# Tuning a nanobody against a Hymenobacter Mor-domain protein

An arginine on a target helix stood out at this site, offering both a positive charge to pair with and a long stem to pack against. The target was a Mor transcription activator domain-containing protein from Hymenobacter, possibly just one domain of it, and the binder was a nanobody. All structures and binding outcomes here were computed, with nothing measured experimentally.

Target sequence: MKVIDILNQLDEKGQLVALYRSGCINVRTYAYRDVYLRWQTLRASMRYYEDNAGAVRQVAAEMEISVPSVYRAIAGMEKTTEA

Starting nanobody: QVQLVESGGGSVQAGGSLRLSCAASGYSLSDYVLGWFRQAPGKEREGVAALYPRAGGAYYADSVKGRFTVSLDNAKNTVYLQMNSLKPEDTALYYCAADDLRFRYDPGDDDYDYWGQGTQVTVSA

Computed backbone of the complex, before any changes:
């Protein structure tokens, strides 16, 4: 199961924000999910259809983070967890 | 643990090409962030290229854009750096690196988990 799938399931149950407020997940994990979700939205749009690099640059600009940080957020969310 | 071994370095005249290889043993490199770094004598180590297999992209330092290409051969578990139009300022010890992407606060760009021993590239005028 990918990291993003786990986080989305927790969010659907109202548990993600509770885990963040309790300190069980750090600010970086929470913020990188937002980066990932924005990237997914752009990739589904006509403007960035088949332009992954362009979508990444747009997210980096919108969120005022480096292009490498956006790529790391995406790669981290796509990482599978071990059973 | 991942062990990384670079090869393909050497001497070449300006305008020439080299392809560096970084073979990995252990886990599949497609699960990692992959980077190429270089360090010239008396200078700080700098990032040259990064490959993000899971994110489907690559990033290049401005000094090498259009000249260098990073790629991964999953079957050989080997990452490559194709270096074209080489210049004397590209002379350096080149390292490959792999990062496991543990969710940490944002470390520096050269904060990778595993590093190779390096391969020397020398470009003469």
């Amino acid at each position: 199961m990918k990291v993003i799938d786990i986080l989305n399931q927790l969010d659907e149950k109202g548990q993600l924000v509770a885990l963040y407020r309790s300190g069980c997940i750090n600010v970086r994990t929470y913020a990188y999910r937002d980066v990932y979700l924005r990237w997914q939205t752009l990739r589904a749009s006509m403007r960035y259809y088949e332009d992954n690099a362009g979508a990444v640059r747009q997210v980096a600009a919108e969120m005022e983070i480096s292009v490498p940080s956006v790529y790391r957020a995406i790669a981290g969310m796509e990482k599978t967890t071990e059973a | 643990q991942v062990q990384l071994v670079e090869s393909g370095g050497g001497s070449v005249q300006a305008g020439g090409s080299l392809r560096l290889s970084c073979a990995a043993s252990g886990y599949s490199l497609s699960d990692y962030v992959l980077g190429w770094f270089r360090q010239a004598p008396g200078k700080e180590r700098e990032g040259v290229a990064a490959l993000y297999p899971r994110a489907g992209g690559a990033y290049y330092a401005d000094s090498v854009k259009g000249r260098f290409t990073v790629s991964l051969d999953n079957a050989k578990n080997t990452v490559y750096l194709q270096m074209n139009s080489l210049k004397p300022e590209d002379t350096a010890l080149y390292y490959c690196a792999a990062d496991d992407l543990r969710f940490r606060y944002d470390p520096g760009d050269d904060d990778y988990d595993y590093w190779g021993q390096g391969t020397q590239v020398t470009v003469s005028a």

Numbering is sequential along each chain, with no antibody scheme. The arginine, Arg72, shared a mostly helical site with the target's Arg28, Asn52, Tyr71 and Lys79. Every change was made in the nanobody, and each design was compared with the parent sequence, meaning the best so far.

## 1. Y52W + D99E

Binding-wise, the Y52W + D99E variant was predicted to be severely impaired. In the parent, CDR2's Tyr52 lay against target Tyr71, and CDR3's Asp99 formed a salt bridge with target Arg72. The variant had no reliable pose. Both changes preserved the general chemistry but added length or bulk, perhaps more than the fit allowed.

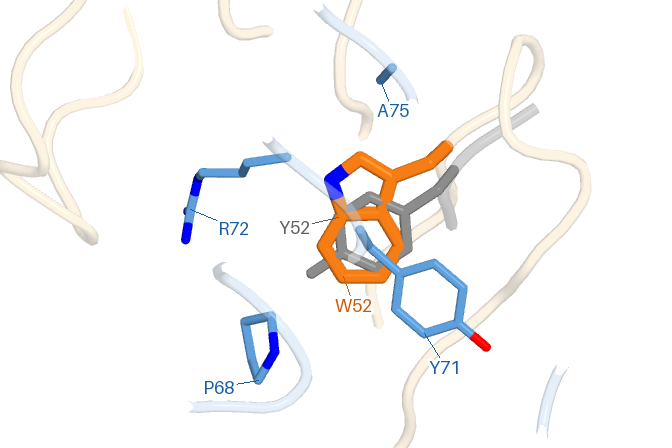
Y52W near target Pro68, Tyr71, Arg72 and Ala75, with the old side chain gray, the new one orange and target residues blue. Each close-up shows one of several predicted models, with close polar atoms joined by dashes; the text goes by what most predictions agree on, which may be fewer bonds.

## 2. G57F + R104S

With G57F + R104S, the binder's predicted hold was far weaker, and its placement became uncertain. Gly57 in CDR2 had grazed target Asn52 and Tyr71, while Arg104 in CDR3 had no lasting partner. A phenyl ring may have crowded CDR2 or denied it a backbone shape that glycine allows.

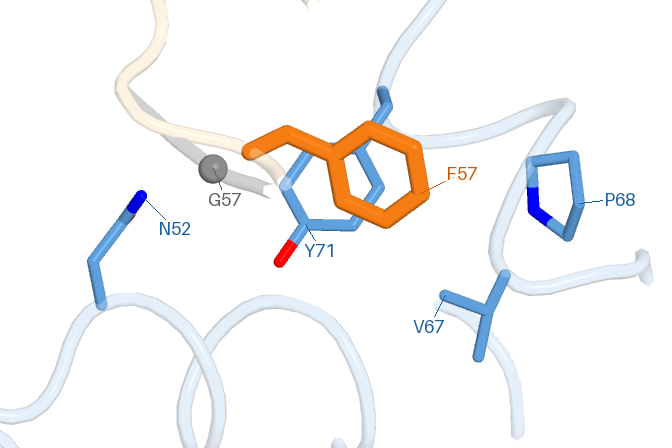
G57F, overlaid on the parent's pose, near target Asn52 and Tyr71.

## 3. A55M + R104K

For A55M + R104K, the interface was predicted to bind much worse. The binder's Ala55 had nestled against target Ile74 and hydrogen-bonded through its backbone to target Asn52. No dependable complex emerged. Since lysine kept the charge at 104, methionine's bulk was the likelier culprit, though it was not tested alone.

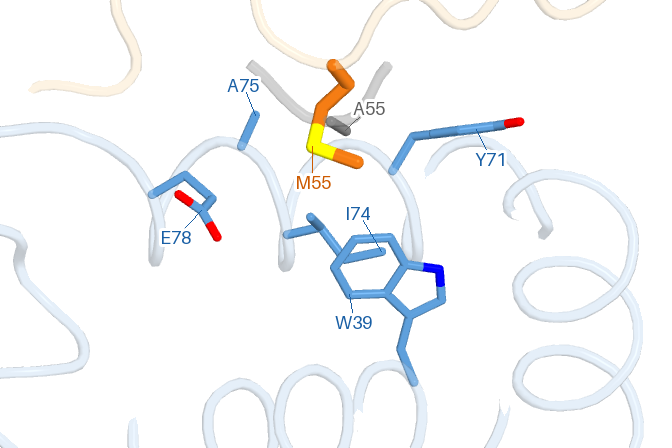
A55M near target Trp39, Tyr71 and Ile74.

## 4. D106Y + D109S + Y112R

Predicted binding was badly impaired by D106Y + D109S + Y112R, leaving no clear pose. In CDR3, Asp106 had rested on target Arg28, Asp109 had brushed target Pro68 and Arg72, and Tyr112 had skimmed that same Arg72. Removing two acids and adding a base probably suited this arginine-bearing surface poorly.

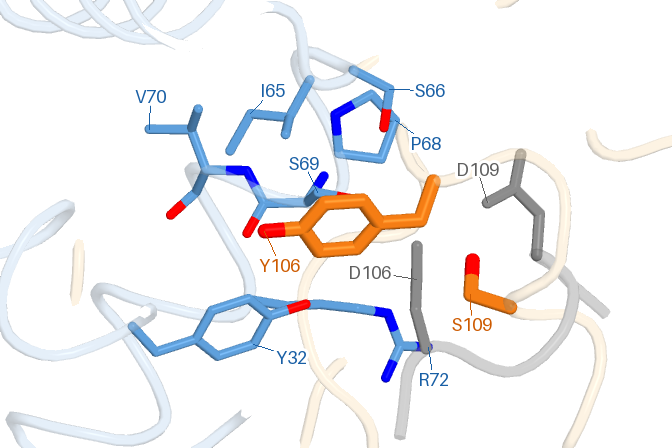
D106Y and D109S, overlaid on the parent's pose, near target Tyr32, Pro68 and Arg72.

## 5. Y52F + G56S

In the Y52F + G56S variant, the modelled hold was weaker. The binder's Phe52 kept tyrosine's contact with target Tyr71 and also reached Pro68 and Arg72. Ser56, however, lost the backbone hydrogen bond from Gly56 to target Asn52. That loss may have outweighed the extra packing.

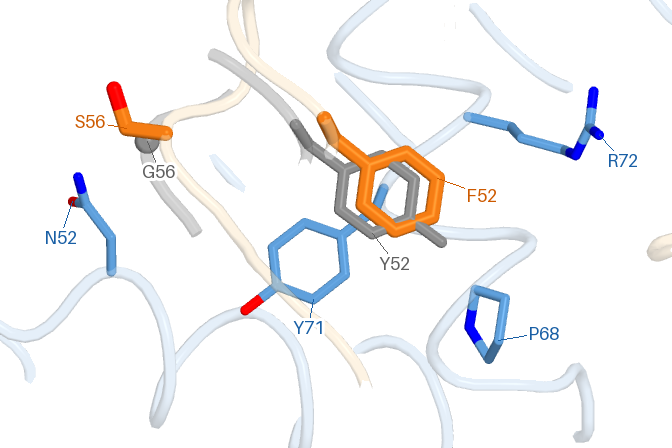
Y52F and G56S near target Asn52, Pro68, Tyr71 and Arg72.

## 6. Y52I + Y105L

The Y52I + Y105L interface was expected to bind far worse, and could not be placed reliably. The binder lost the ring that met target Tyr71, along with Tyr105, which had only grazed target Arg28. Branched isoleucine may have been a poor substitute for a flat aromatic face.

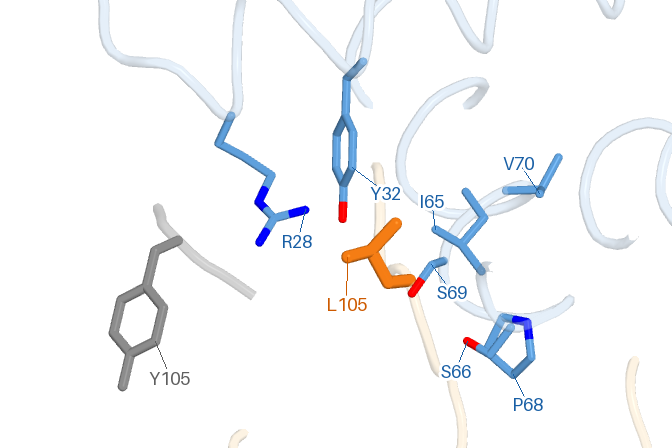
Y105L, overlaid on the parent's pose, near target Arg28 and Tyr32.

## 7. A58G + Y59R + Y105T

Binding-wise, A58G + Y59R + Y105T was heavily impaired in the prediction, with no trustworthy pose. The binder's Ala58 and Tyr105 had been marginal contacts, at target Tyr71 and Arg28 respectively. Tyr59 had covered target Val67 and Pro68, a nonpolar patch that seemed ill suited to arginine.

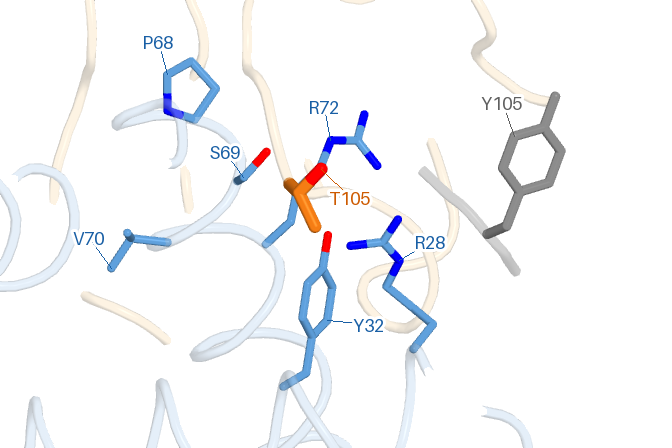
Y105T, overlaid on the parent's pose, near target Arg28, Tyr32 and Arg72.

## 8. Y59R + L101Y + Y112H

With Y59R + L101Y + Y112H, the computed hold was much weaker and the docking unresolved. Besides losing Tyr59's packing and altering peripheral Tyr112, this design replaced CDR3's Leu101, which had lain against target Arg72 and Ala75. Tyrosine may have been too large there, though Y59R could also explain the drop.

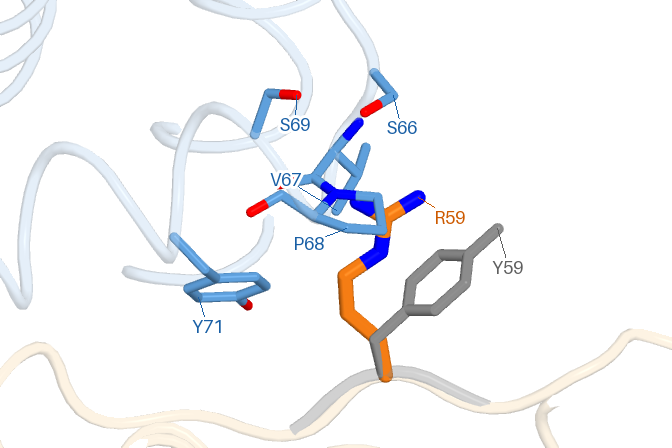
Y59R, overlaid on the parent's pose, near target Val67 and Pro68.

## 9. D31F + Y52K

For D31F + Y52K, the interface was predicted to bind far worse, without a settled pose. Asp31 in CDR1 had made a backbone hydrogen bond to target Lys79. The changes removed an acid near that lysine and swapped the ring at target Tyr71 for a positive charge near Arg72, both plausibly unfavorable.

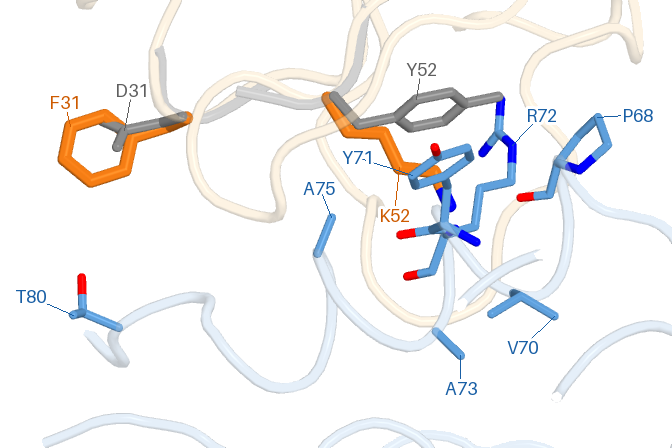
D31F and Y52K, overlaid on the parent's pose, near target Tyr71, Arg72 and Thr80.

## 10. G57R + D99L + D100Y

Predicted binding was severely impaired in G57R + D99L + D100Y, and no convincing complex formed. The binder's Asp99 and Asp100 had salt-bridged target Arg72 and Lys79, respectively. Neither replacement could pair with those charges, and arginine added bulk and positive charge at CDR2's lightly contacting Gly57.

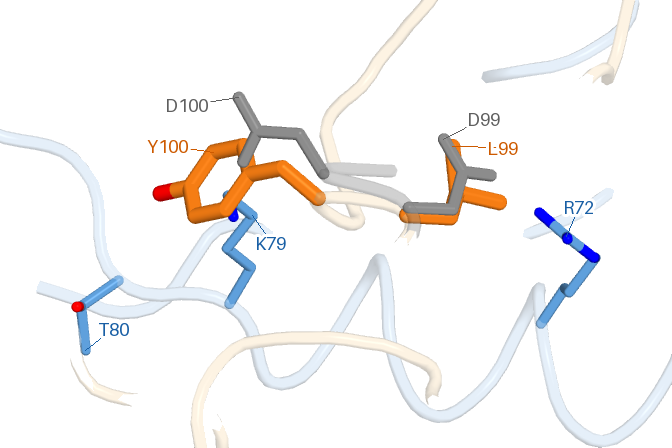
D99L and D100Y, overlaid on the parent's pose, near target Arg72 and Lys79.

## 11. Y52G + Y105F + D106F

In Y52G + Y105F + D106F, the predicted hold was far weaker and the pose doubtful. Glycine left no side chain to meet target Tyr71. Beside target Arg28, the binder lost Tyr105's hydroxyl and Asp106's charge, so several losses may have combined.

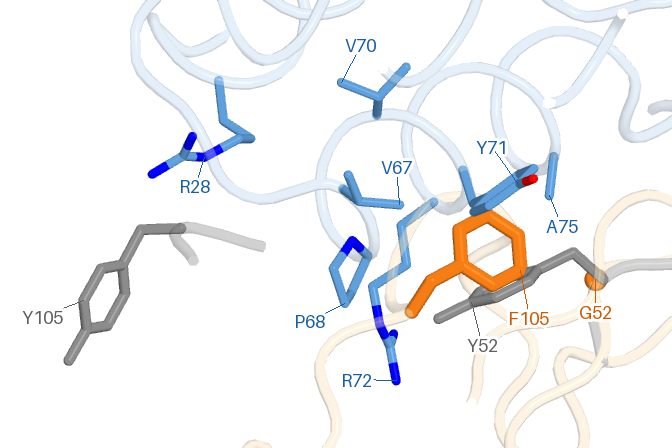
Y52G and Y105F, overlaid on the parent's pose, near target Arg28 and Tyr71.

## 12. L101N + R104G

For L101N + R104G, the interface was predicted to bind better. Leu101 had simply packed against target Arg72 and Ala75. Asn101 gave up Ala75 but kept the Arg72 packing and hydrogen-bonded to both that arginine's side chain and its backbone. The binder's Tyr52 and Pro107 also settled against Arg72.

Gly104 lightly met target Asn26, Arg28 and Thr29, where Arg104 had held no steady contact. Shedding a long, positive side chain may have let CDR3 approach, although the two contributions could not be separated. This became the parent sequence.

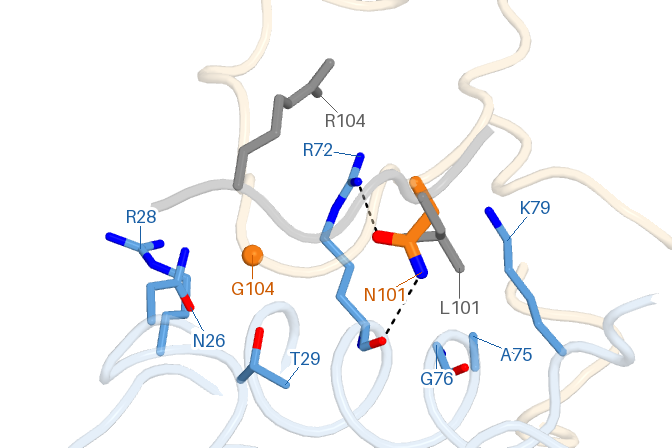
L101N and R104G near target Asn26, Arg28, Thr29 and Arg72.

## 13. A55F + G57M + G104K

Binding-wise, A55F + G57M + G104K was predicted to be greatly impaired against the new parent, with no reliable placement. The binder's Ala55 had been tucked against target Tyr71, Ile74 and Ala75, while both glycines had skimmed the surface. Enlarging all three probably caused crowding, and lysine returned positive charge near target Arg28.

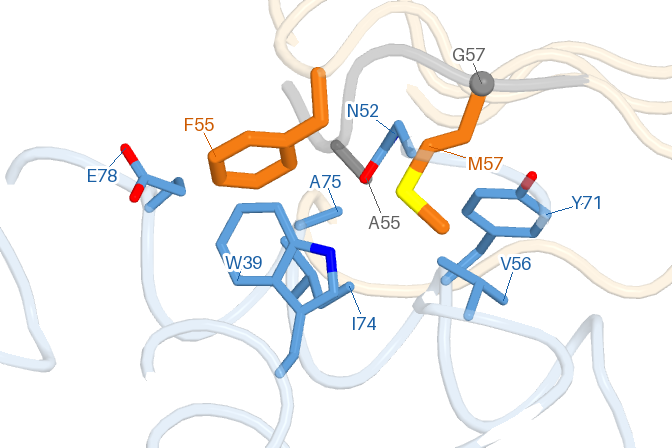
A55F and G57M, overlaid on the parent's pose, near target Trp39, Asn52, Tyr71 and Ile74.

## 14. A55L + G56P + Y59W

With A55L + G56P + Y59W, the modelled hold was much weaker and the docking uncertain. The backbones of binder Ala55 and Gly56 had both bonded to target Asn52. Proline restricts the backbone and lacks an amide hydrogen, so it may have disrupted this arrangement. Leucine added bulk next door, as did tryptophan over target Val67 and Pro68.

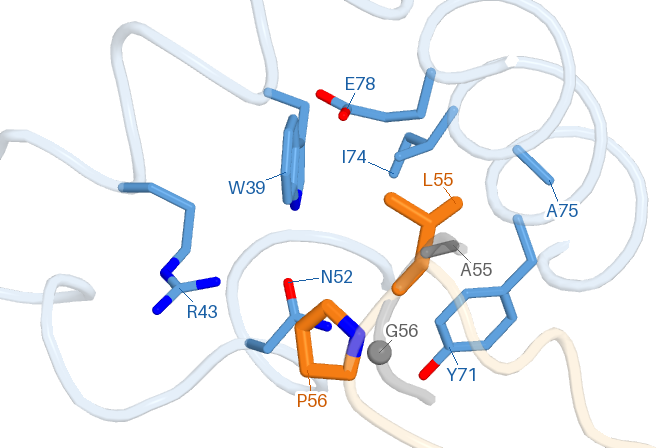
A55L and G56P, overlaid on the parent's pose, near target Trp39, Asn52 and Ile74.

## 15. R102T + Y112D

The R102T + Y112D interface was predicted to bind worse. In CDR3, Thr102 grazed target Lys79, where Arg102 had lacked a steady partner, and Asp112 lost tyrosine's slight touch on target Arg72. The binder's Val33 and Tyr52 also came off Arg72. Its Arg54 gained contacts with target Ala75, Glu78 and Lys79, but these apparently did not compensate.

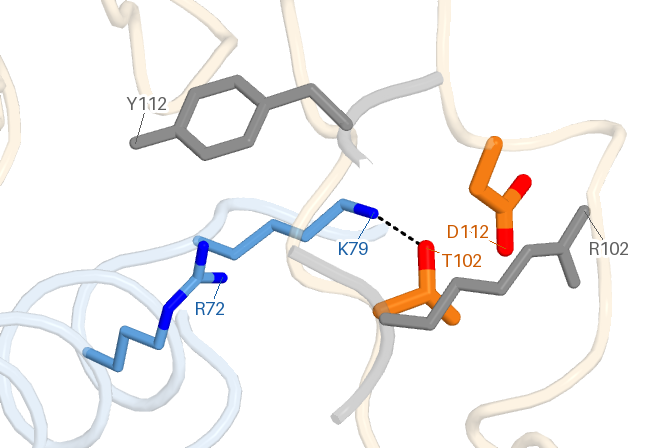
R102T and Y112D near target Arg72 and Lys79.

## 16. R54A + R102N + D110Q

Binding-wise, R54A + R102N + D110Q was predicted to be improved. In CDR2, Ala54 kept arginine's packing on target Ala75. Asn102 just reached target Lys79, and position 110 remained without a steady contact. The binder's Phe103 gained a backbone hydrogen bond to target Asn26 and packing on Ala73.

Meanwhile, binder Tyr52 and Pro107 left target Arg72, and Ala55 left target Ala75. Removing two arginines may have eased repulsion from the basic site, but design 15 had also removed Arg102, and no single change could be credited. All three were carried forward.

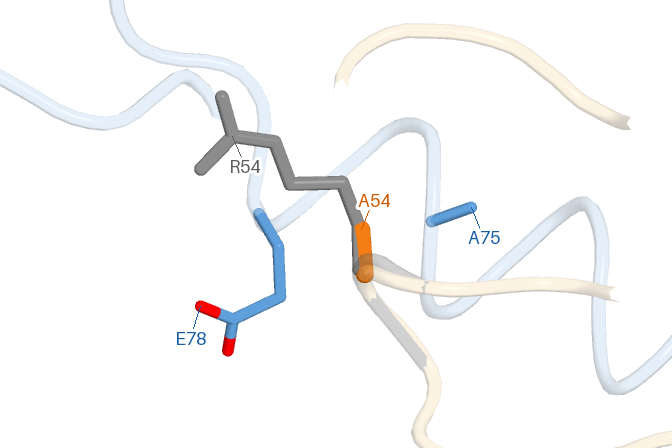
R54A near target Ala75 and Glu78.

## 17. V33I + Y105S

In V33I + Y105S, the predicted hold was essentially unchanged. Ile33 in CDR1 leaned on target Arg72 as valine had, and Ser105 grazed target Arg28 as tyrosine had. The binder's Phe103 added a backbone hydrogen bond to Arg28, with no evident benefit. The parent sequence was kept.

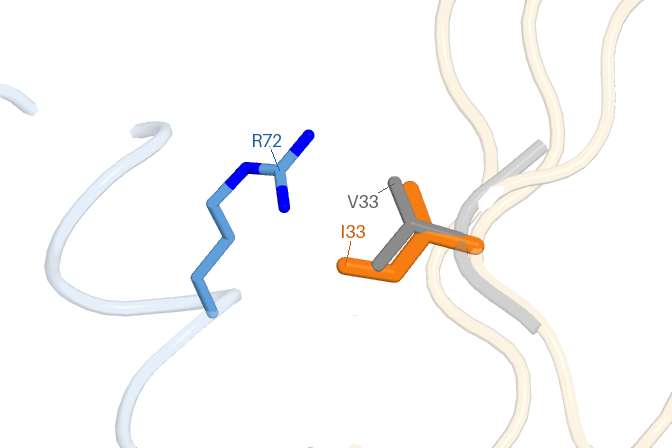
V33I beside target Arg72.

## The overall best design

Design 16 was best, combining R54A + L101N + R102N + R104G + D110Q. It had a confidently modelled interface and far better predicted binding than the start.

Final nanobody: QVQLVESGGGSVQAGGSLRLSCAASGYSLSDYVLGWFRQAPGKEREGVAALYPAAGGAYYADSVKGRFTVSLDNAKNTVYLQMNSLKPEDTALYYCAADDNNFGYDPGDQDYDYWGQGTQVTVSA

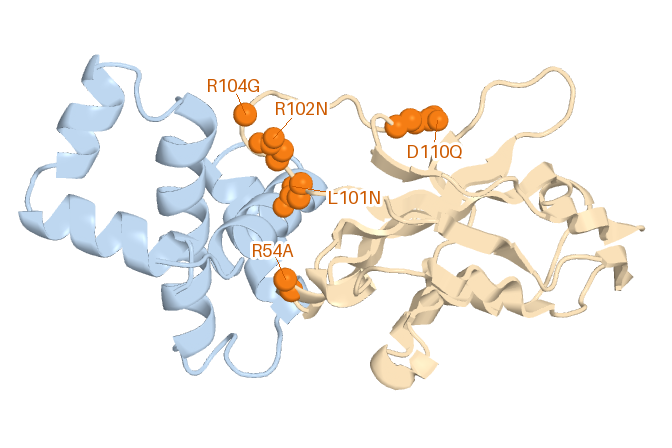
The final complex, with the target pale blue, the binder pale orange and side chains differing from the start as orange spheres.

## What this target wants

The predictions favored acidic and polar partners for the target's basic residues. Binder Asp99, Asp100 and Asp106 ended up salt-bridged to target Arg72, Lys79 and Arg28, respectively. Asn101 hydrogen-bonded to target Arg72 and Lys79, while valine or isoleucine at 33 could pack on Arg72.

Aromatic rings supplied much of the packing: binder Tyr52 on target Pro68 and Tyr71, Tyr59 on Val67 and Pro68, and Phe103 across Arg28, Thr29, Tyr32, Ala73, Gly76 and Met77. Small residues were favored at binder positions 54 to 57 and 104, with the Ala55 and Gly56 backbones bonding to target Asn52. Position 105 did not appear to need its ring.

Because changes came in groups, these preferences remain inferences. The predictions argued against enlarging binder positions 55 to 57, replacing Tyr52 or Tyr59, removing the salt-bridging aspartates, and adding positive charge facing this already basic site.